# A helical minibinder against a Marinococcus bacteriophage protein

The surface covered on this bacteriophage protein from Marinococcus had two parts: a group of loops presenting two tryptophans and an isoleucine, and a neighbouring helical region rich in acidic side chains.

Target sequence: MPIYCKRLHKKADTDDGYRIFVEKEWPNEVEEVRADIHEWVDGVAPSKELQKALDEEPKKFDSFKEAYKAELEQDELKREELQRLKEIVRMQDKDVTLVFSSEDVKRNHAWVLKEILDQQPAHPKE

Starting binder sequence: MKMTNKEKKKLAKKLGKIVGKLYKKELRKMKGMSKKRIKRYEKRAERQAFVALMNMTVEELLKEARKIEGKKLN

This is the structural model for those sequences.
Amino acid sequence: MPIYCKRLHKKADTDDGYRIFVEKEWPNEVEEVRADIHEWVDGVAPSKELQKALDEEPKKFDSFKEAYKAELEQDELKREELQRLKEIVRMQDKDVTLVFSSEDVKRNHAWVLKEILDQQPAHPKE
Amino acid sequence: MKMTNKEKKKLAKKLGKIVGKLYKKELRKMKGMSKKRIKRYEKRAERQAFVALMNMTVEELLKEARKIEGKKLN
Repeated sequence: MPIYCKRLHKKADTDDGYRIFVEKEWPNEVEEVRADIHEWVDGVAPSKELQKALDEEPKKFDSFKEAYKAELEQDELKREELQRLKEIVRMQDKDVTLVFSSEDVKRNHAWVLKEILDQQPAHPKE
Repeated sequence: MKMTNKEKKKLAKKLGKIVGKLYKKELRKMKGMSKKRIKRYEKRAERQAFVALMNMTVEELLKEARKIEGKKLN
């Protein structure tokens, strides 16, 4: 089952399916664009330190990815929130869109989460 | 009925916090719940309420506000 990533500031579309917001904070500018968020899983967001490091050096995204995966495994709260995210996704019969707010549309933590979720077992469709 | 998007967000945030605190009150009745886990579930409830409220029309939100604030008093 495909999982998509979409910036919060982009208009929500019915093809987005189940929309899961994966940032720590709700941005101030969302009021002009209706977000239609179904779930907010804020606990999976990267630490401020790691997010800042990525913002400063986006070309080091592979290093960010490994460090972020380590945070998700080693931090008790992030581990539990990742399991919650996995369960939410597993329960959906329709497409899932991870909604993020960073300016870089591909080099962000939502795409790392997509990679992780793409690896989990899905129910057979046939 | 008129309400700006900024006013809607402020009300939804307030109501979300009330929902979270009501849930925290129920969690404290359970044995074996750490303070850290209770705080996490309170925040989860708060945030889920906020997004649900932000998906409502202003009329629906005001109706829901009366229900939530009524539960706070009980």

All structures and binding outcomes described here came from computation, and none was measured.

The binder's second helix spanned both parts. Its K36, R37, R40, R44 and R47 formed salt bridges among target D42, E76, E80 and E81. Further along, binder F50 and V51 lay against target W26 and W40, while binder Q48 and N55 hydrogen-bonded to the loop backbone. Each variant was made from the best design so far, the incumbent, and ranked against it.

## K43S+R47K

The swaps K43S+R47K improved predicted affinity for the target. Binder K47 did what the arginine had done, lying against target W40 and D42, forming a salt bridge with D42 and hydrogen-bonding to the K24 backbone. Binder residue 43 only grazed D42, before and after. These unchanged contacts did not explain the gain, and neither swap could be credited alone. Both were carried forward.

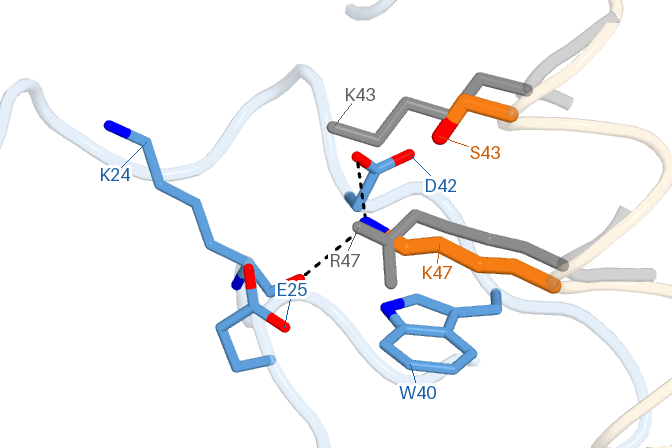
R47K and K43S beside target K24, E25, W40 and D42, with old side chains gray, new ones orange and target residues blue. Here and below, any dashes link polar atoms that lie close in one sampled model; the description keeps to bonds found in a majority of the models.

## R37N+Q48D

If R37N+Q48D were made, the prediction ran, binding would be severely compromised. Binder R37 had paired with target E76 and E80, and Q48 had hydrogen-bonded to target E39 and the W40 backbone. The variant could not be placed reliably. Removing a positive charge and adding a negative one probably suited this acidic surface poorly, and the pair was dropped.

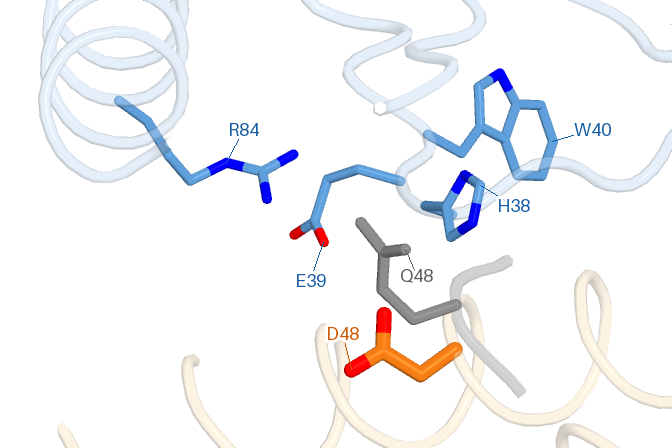
Q48D beside target H38, E39, W40 and R84.

## N5D

Next to the incumbent, the N5D variant was predicted to bind better. This first-helix position rested against target V33 with either side chain. Elsewhere, binder K6 reached target E31, K36 gained a salt bridge to target D75, and S43 a hydrogen bond to target D42. Binder Q48 lost its bond to the target W40 backbone, and N55 its contact with target D36. The benefit may therefore have been indirect. N5D joined the incumbent.

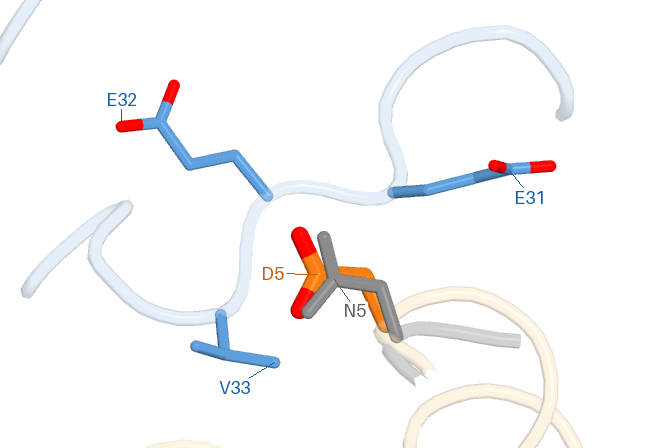
N5D beside target E31, E32 and V33.

## F50H

The binder was modified through F50H, and its computed affinity fell sharply. The phenylalanine had lain against target W26 and W40, whereas histidine only brushed E32 and W40. The binder also shifted, and its K6 parted from target E31. A smaller, more polar ring was probably a poor partner for two tryptophans. F50 stayed.

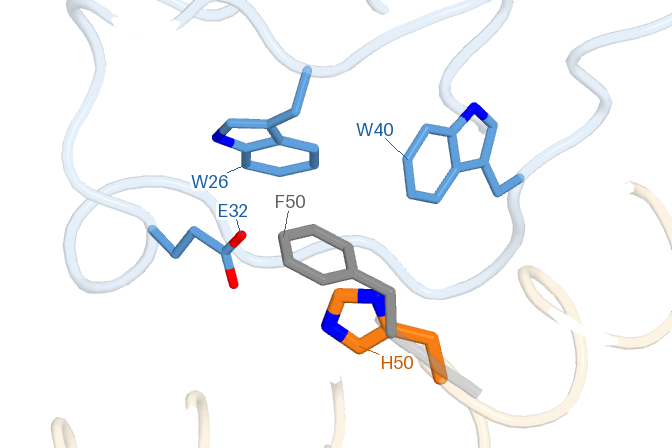
F50H beside target W26, E32 and W40.

## R44S

Relative to the incumbent, R44S left the modelled association about the same. Binder R44 had formed a salt bridge with target E81 but also lay against the like-charged target R84. Serine made only glancing contact with D42 and R84. An attraction and a repulsion may have disappeared together, at little net cost. The swap was not kept.

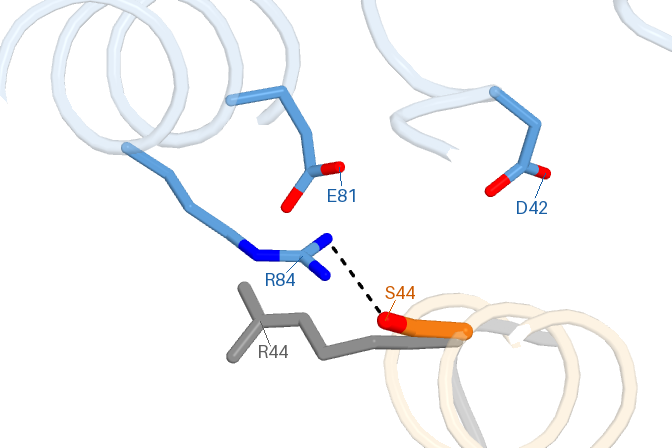
R44S beside target D42, E81 and R84.

## K8F

With K8F in place, the binder appeared to match the incumbent in predicted affinity. The first-helix lysine had touched target V33, and phenylalanine leaned on the adjacent R34 instead. Trading one loop contact for another apparently offered no advantage, and K8 remained.

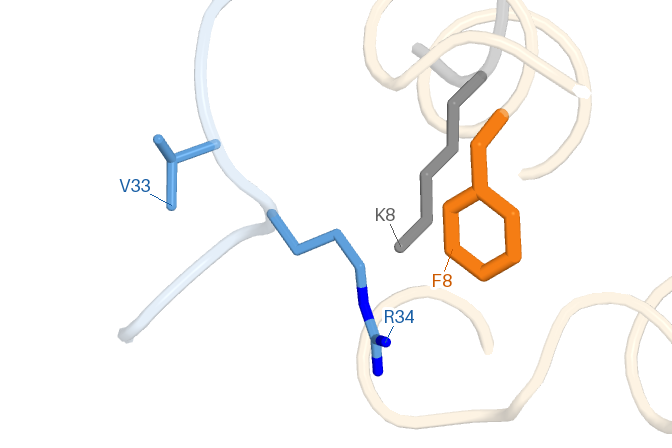
K8F beside target V33 and R34.

## M54Y

The M54Y swap left expected affinity essentially as it was. On the second helix, methionine had contacted target V33, while tyrosine met target A35 and hydrogen-bonded to its backbone. Binder K13 gained contact with target W26, but binder D5 and K8 both left V33. Gains and losses plausibly balanced, and the incumbent stood.

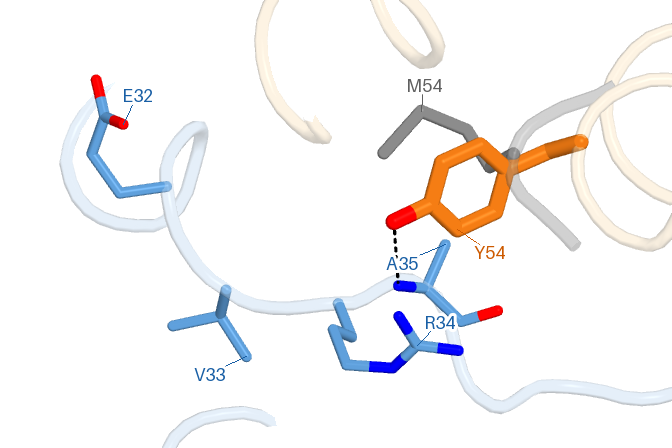
M54Y beside target E32, V33, R34 and A35.

## K47I

Were K47I made, binding would be expected to suffer greatly. No dependable bound arrangement emerged. Isoleucine offered a hydrophobic surface, but lacked the amino group with which binder K47 had engaged target D42 and the K24 backbone, a likely reason for the loss. Lysine was retained.

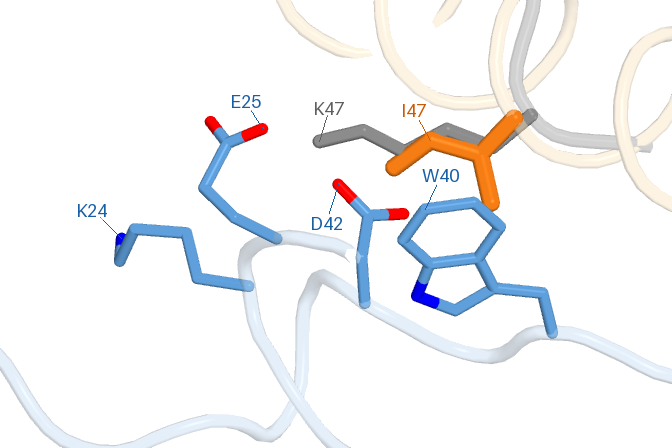
K47I, with the variant laid onto the incumbent's pose, beside target K24, E25, W40 and D42.

## K47L+F50K

Beside the incumbent, the K47L+F50K variant was computed to bind far worse, and its position on the target was uncertain. Leucine removed the charge facing target D42, while lysine put a charge where an aromatic ring had met target W26 and W40. Either mismatch might have sufficed, and neither swap was kept.

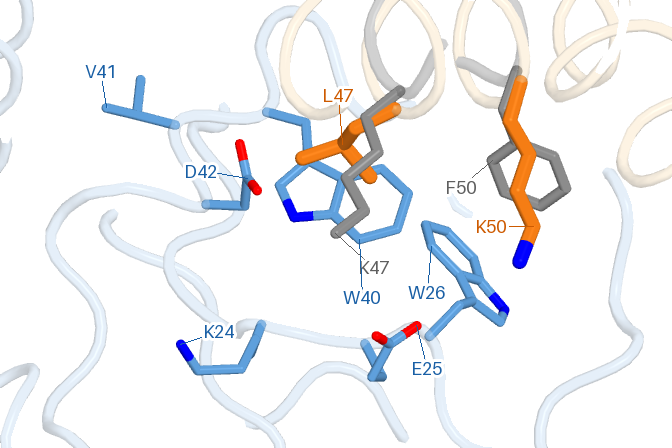
K47L+F50K, overlaid on the incumbent's pose, near target K24, W26, W40 and D42.

## K47V

When the binder was altered through K47V, its predicted affinity dropped steeply, and no trustworthy complex was obtained. Short, branched and uncharged, valine presumably could neither extend along target W40 as lysine had nor pair with D42. The incumbent was unchanged.

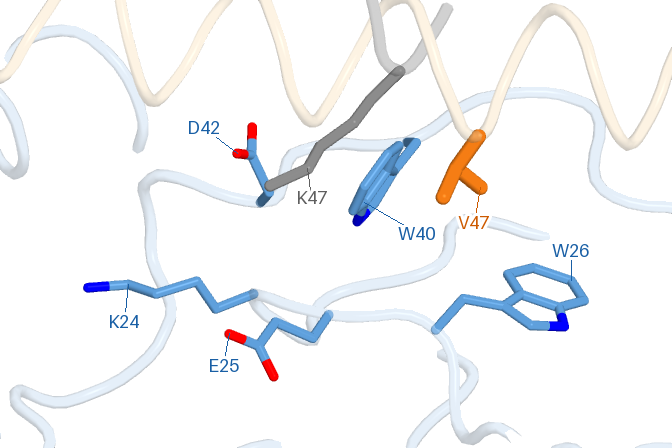
K47V beside target K24, E25, W26, W40 and D42.

## R40M+Q48S

Compared with the incumbent, R40M+Q48S weakened the modelled association. Methionine preserved the arginine's contacts with target L77 and E81 but not its salt bridge to D42. Serine gave up the glutamine's faint contacts with target E39 and R84. Meanwhile, binder K9 gained target W26 and K8 lost target V33. The missing salt bridge seemed the likelier cause, although the swaps were not separated. Both were set aside.

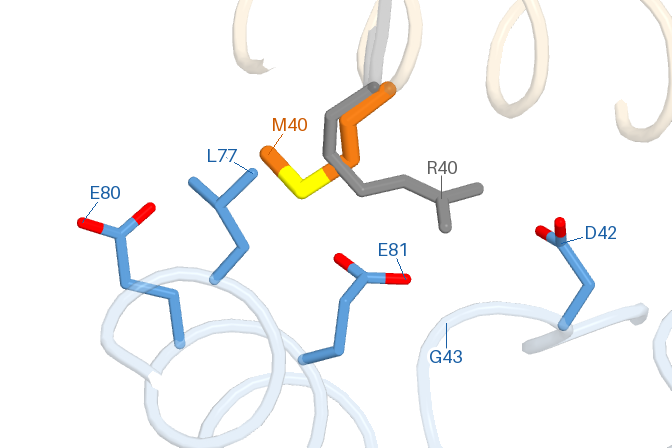
R40M beside target D42, G43, L77, E80 and E81.

## D5G+R44E

Carrying D5G+R44E, the binder was predicted to underperform the incumbent by a wide margin. Glycine lost the contact with target V33 and merely skimmed the nearby loop, while E44 found no lasting partner. The binder shifted, its K8 gaining backbone hydrogen bonds to target E32 and V33 and its K9 losing one to V30. Repulsion between binder E44 and target E81, or a helix loosened by glycine, could have contributed. The pair was discarded.

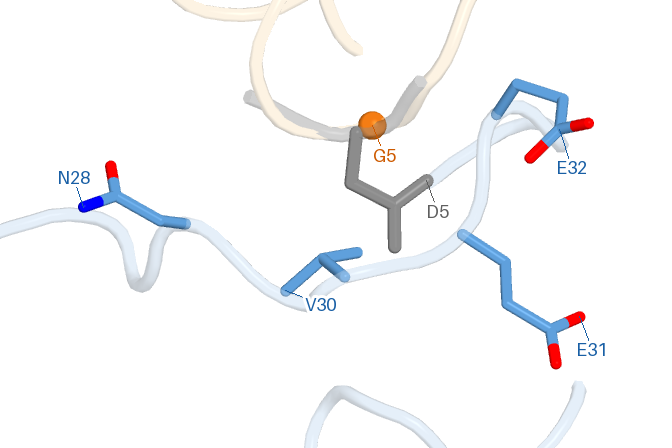
D5G, with the old binder laid onto the new pose, beside target N28, V30, E31 and E32.

## K9M

The K9M swap improved computed affinity. The first-helix lysine had hydrogen-bonded to the backbone of target N28 and V30 and touched E31. Methionine kept the E31 contact and settled against target W26, which binder K13 now also reached. Fuller covering of that tryptophan may have outweighed the lost hydrogen bonds, including the one from binder K47 to target K24. K9M was carried forward.

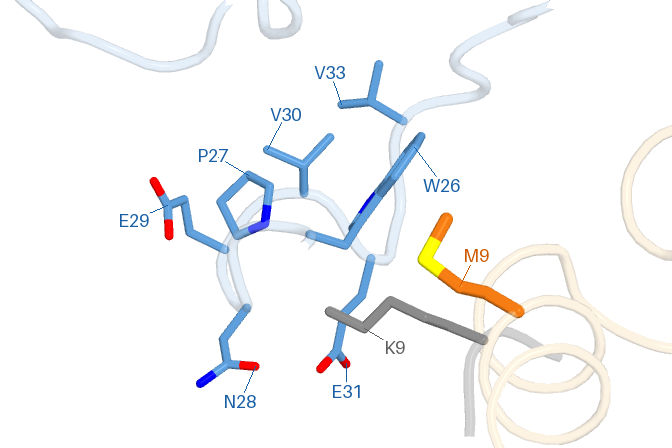
K9M beside the target loop bearing W26, N28, V30 and E31.

## F50K

If F50K were made alone, binding would, by prediction, be badly compromised. The variant had no reliable placement on the target. As with histidine, the likely cause was the loss of a broad nonpolar ring against target W26 and W40, and this time the damage occurred with binder K47 intact. F50 was retained.

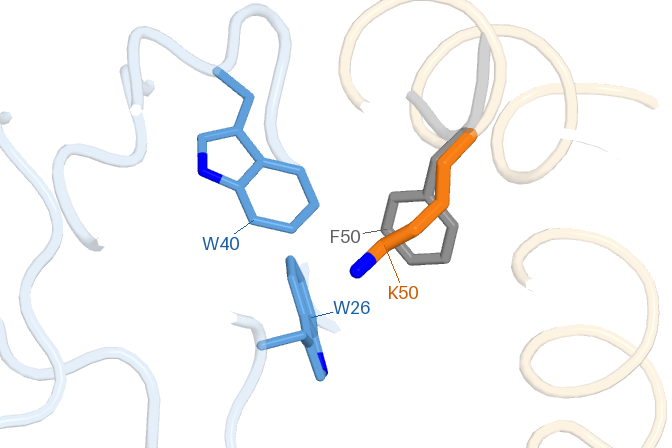
F50K, overlaid on the incumbent's pose, beside target W26 and W40.

## K13T+R40W

Set against the incumbent, the K13T+R40W variant was expected to bind much worse. Threonine lost the lysine's contact with target W26. Binder W40 spread over target G43, L77, K78 and E81 but forfeited the salt bridge to D42. A new salt bridge from binder D5 to target R34, and contact between binder M54 and target A35, evidently did not compensate. The loss could not be assigned to either swap, and neither was adopted.

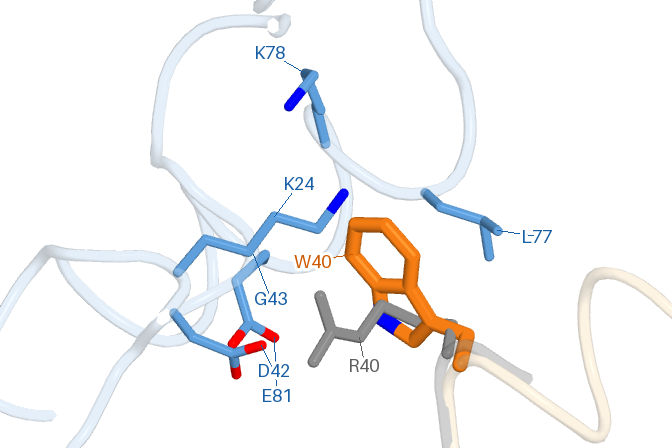
R40W beside target K24, D42, G43, L77, K78 and E81.

## R44M

Modification through R44M lowered predicted affinity. Methionine stayed against target R84 without the salt bridge to E81, and binder D5 came close to the like-charged target E32. Since serine had shed the same bridge harmlessly in an earlier incumbent, its loss alone was an incomplete explanation; the new repulsion may have contributed. R44 stayed.

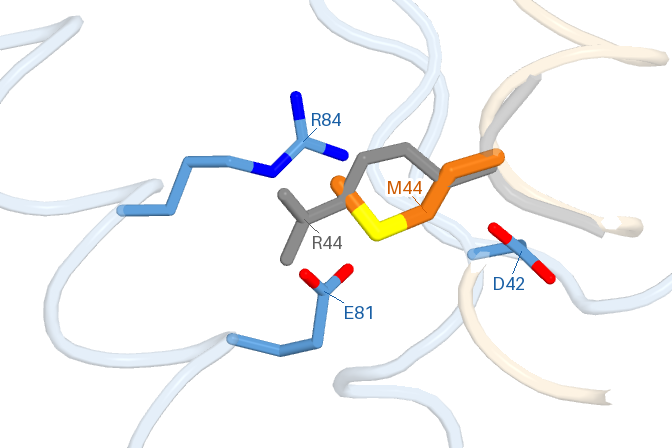
R44M beside target D42, E81 and R84.

## R40A

Relative to the incumbent, R40A weakened the computed association. Alanine still touched target L77 but lost both the E81 contact and the D42 salt bridge. This single swap supported the inference from the methionine and tryptophan pairs that the site preferred a long, positive side chain. R40 was kept.

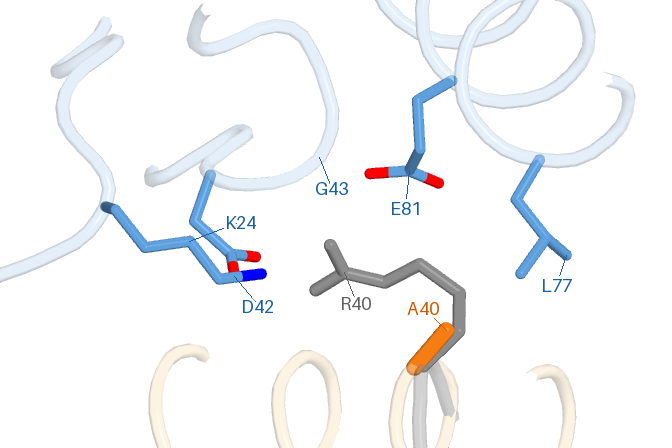
R40A beside target K24, D42, G43, L77 and E81.

## R44L+K47A

With R44L+K47A in place, the binder fell far short of the incumbent in predicted binding, and no credible bound structure resulted. The swaps removed the charges that had paired with target E81 and D42. Earlier variants suggested that losing binder K47 could have been enough, though the share due to R44L was unknown. Neither was carried forward.

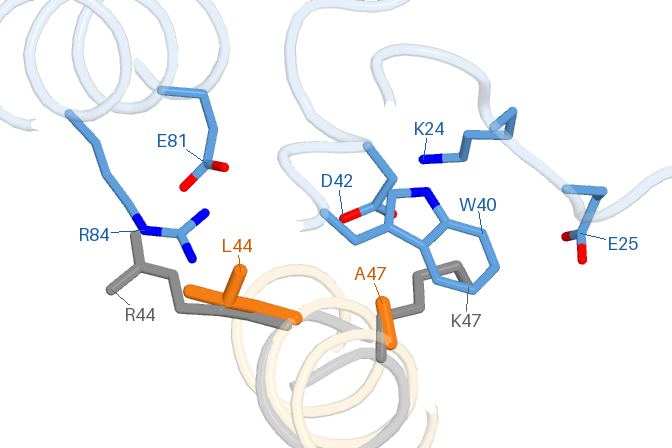
R44L+K47A, overlaid on the incumbent's pose, near target W40, D42, E81 and R84.

## N5D+K9M+K43S+R47K

The best design of the series carried these four swaps. Its interface was modelled with confidence, and its predicted binding was far better than that of the start.

Final binder sequence: MKMTDKEKMKLAKKLGKIVGKLYKKELRKMKGMSKKRIKRYESRAEKQAFVALMNMTVEELLKEARKIEGKKLN

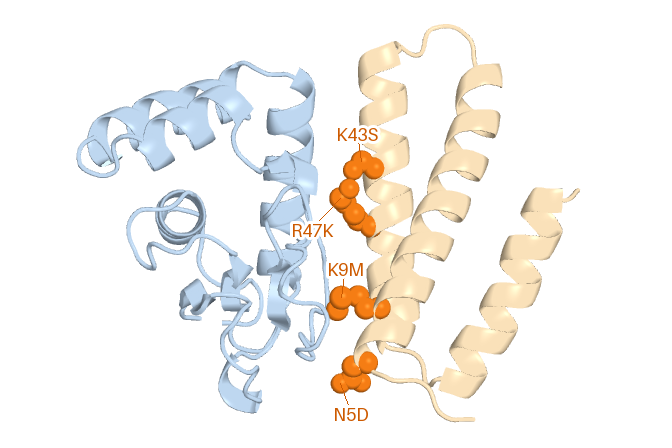
The whole final complex, with the target pale blue, the binder pale orange and the side chains changed by N5D+K9M+K43S+R47K as orange spheres.

## What the predictions favored

The predictions pointed most clearly to binder positions 47 and 50: a long, positive side chain that lay along target W40 and paired with D42, and a phenylalanine against target W26 and W40. They also favored arginine at 40, beside target D42 and L77, methionine at 9, against target W26, and aspartate at 5. Binder K36, R37 and R44 completed the charge match with the acidic region, although position 44 accepted serine. Positions 8 and 54 tolerated the aromatic swaps tried, without gain.

The changes to avoid were aliphatic residues at 47, polar or charged residues at 50, loss of the charge at 40, and methionine at 44. On the weaker evidence of paired swaps, the predictions also disfavored acidic residues at 44 and 48 and the removal of binder K13 or R37.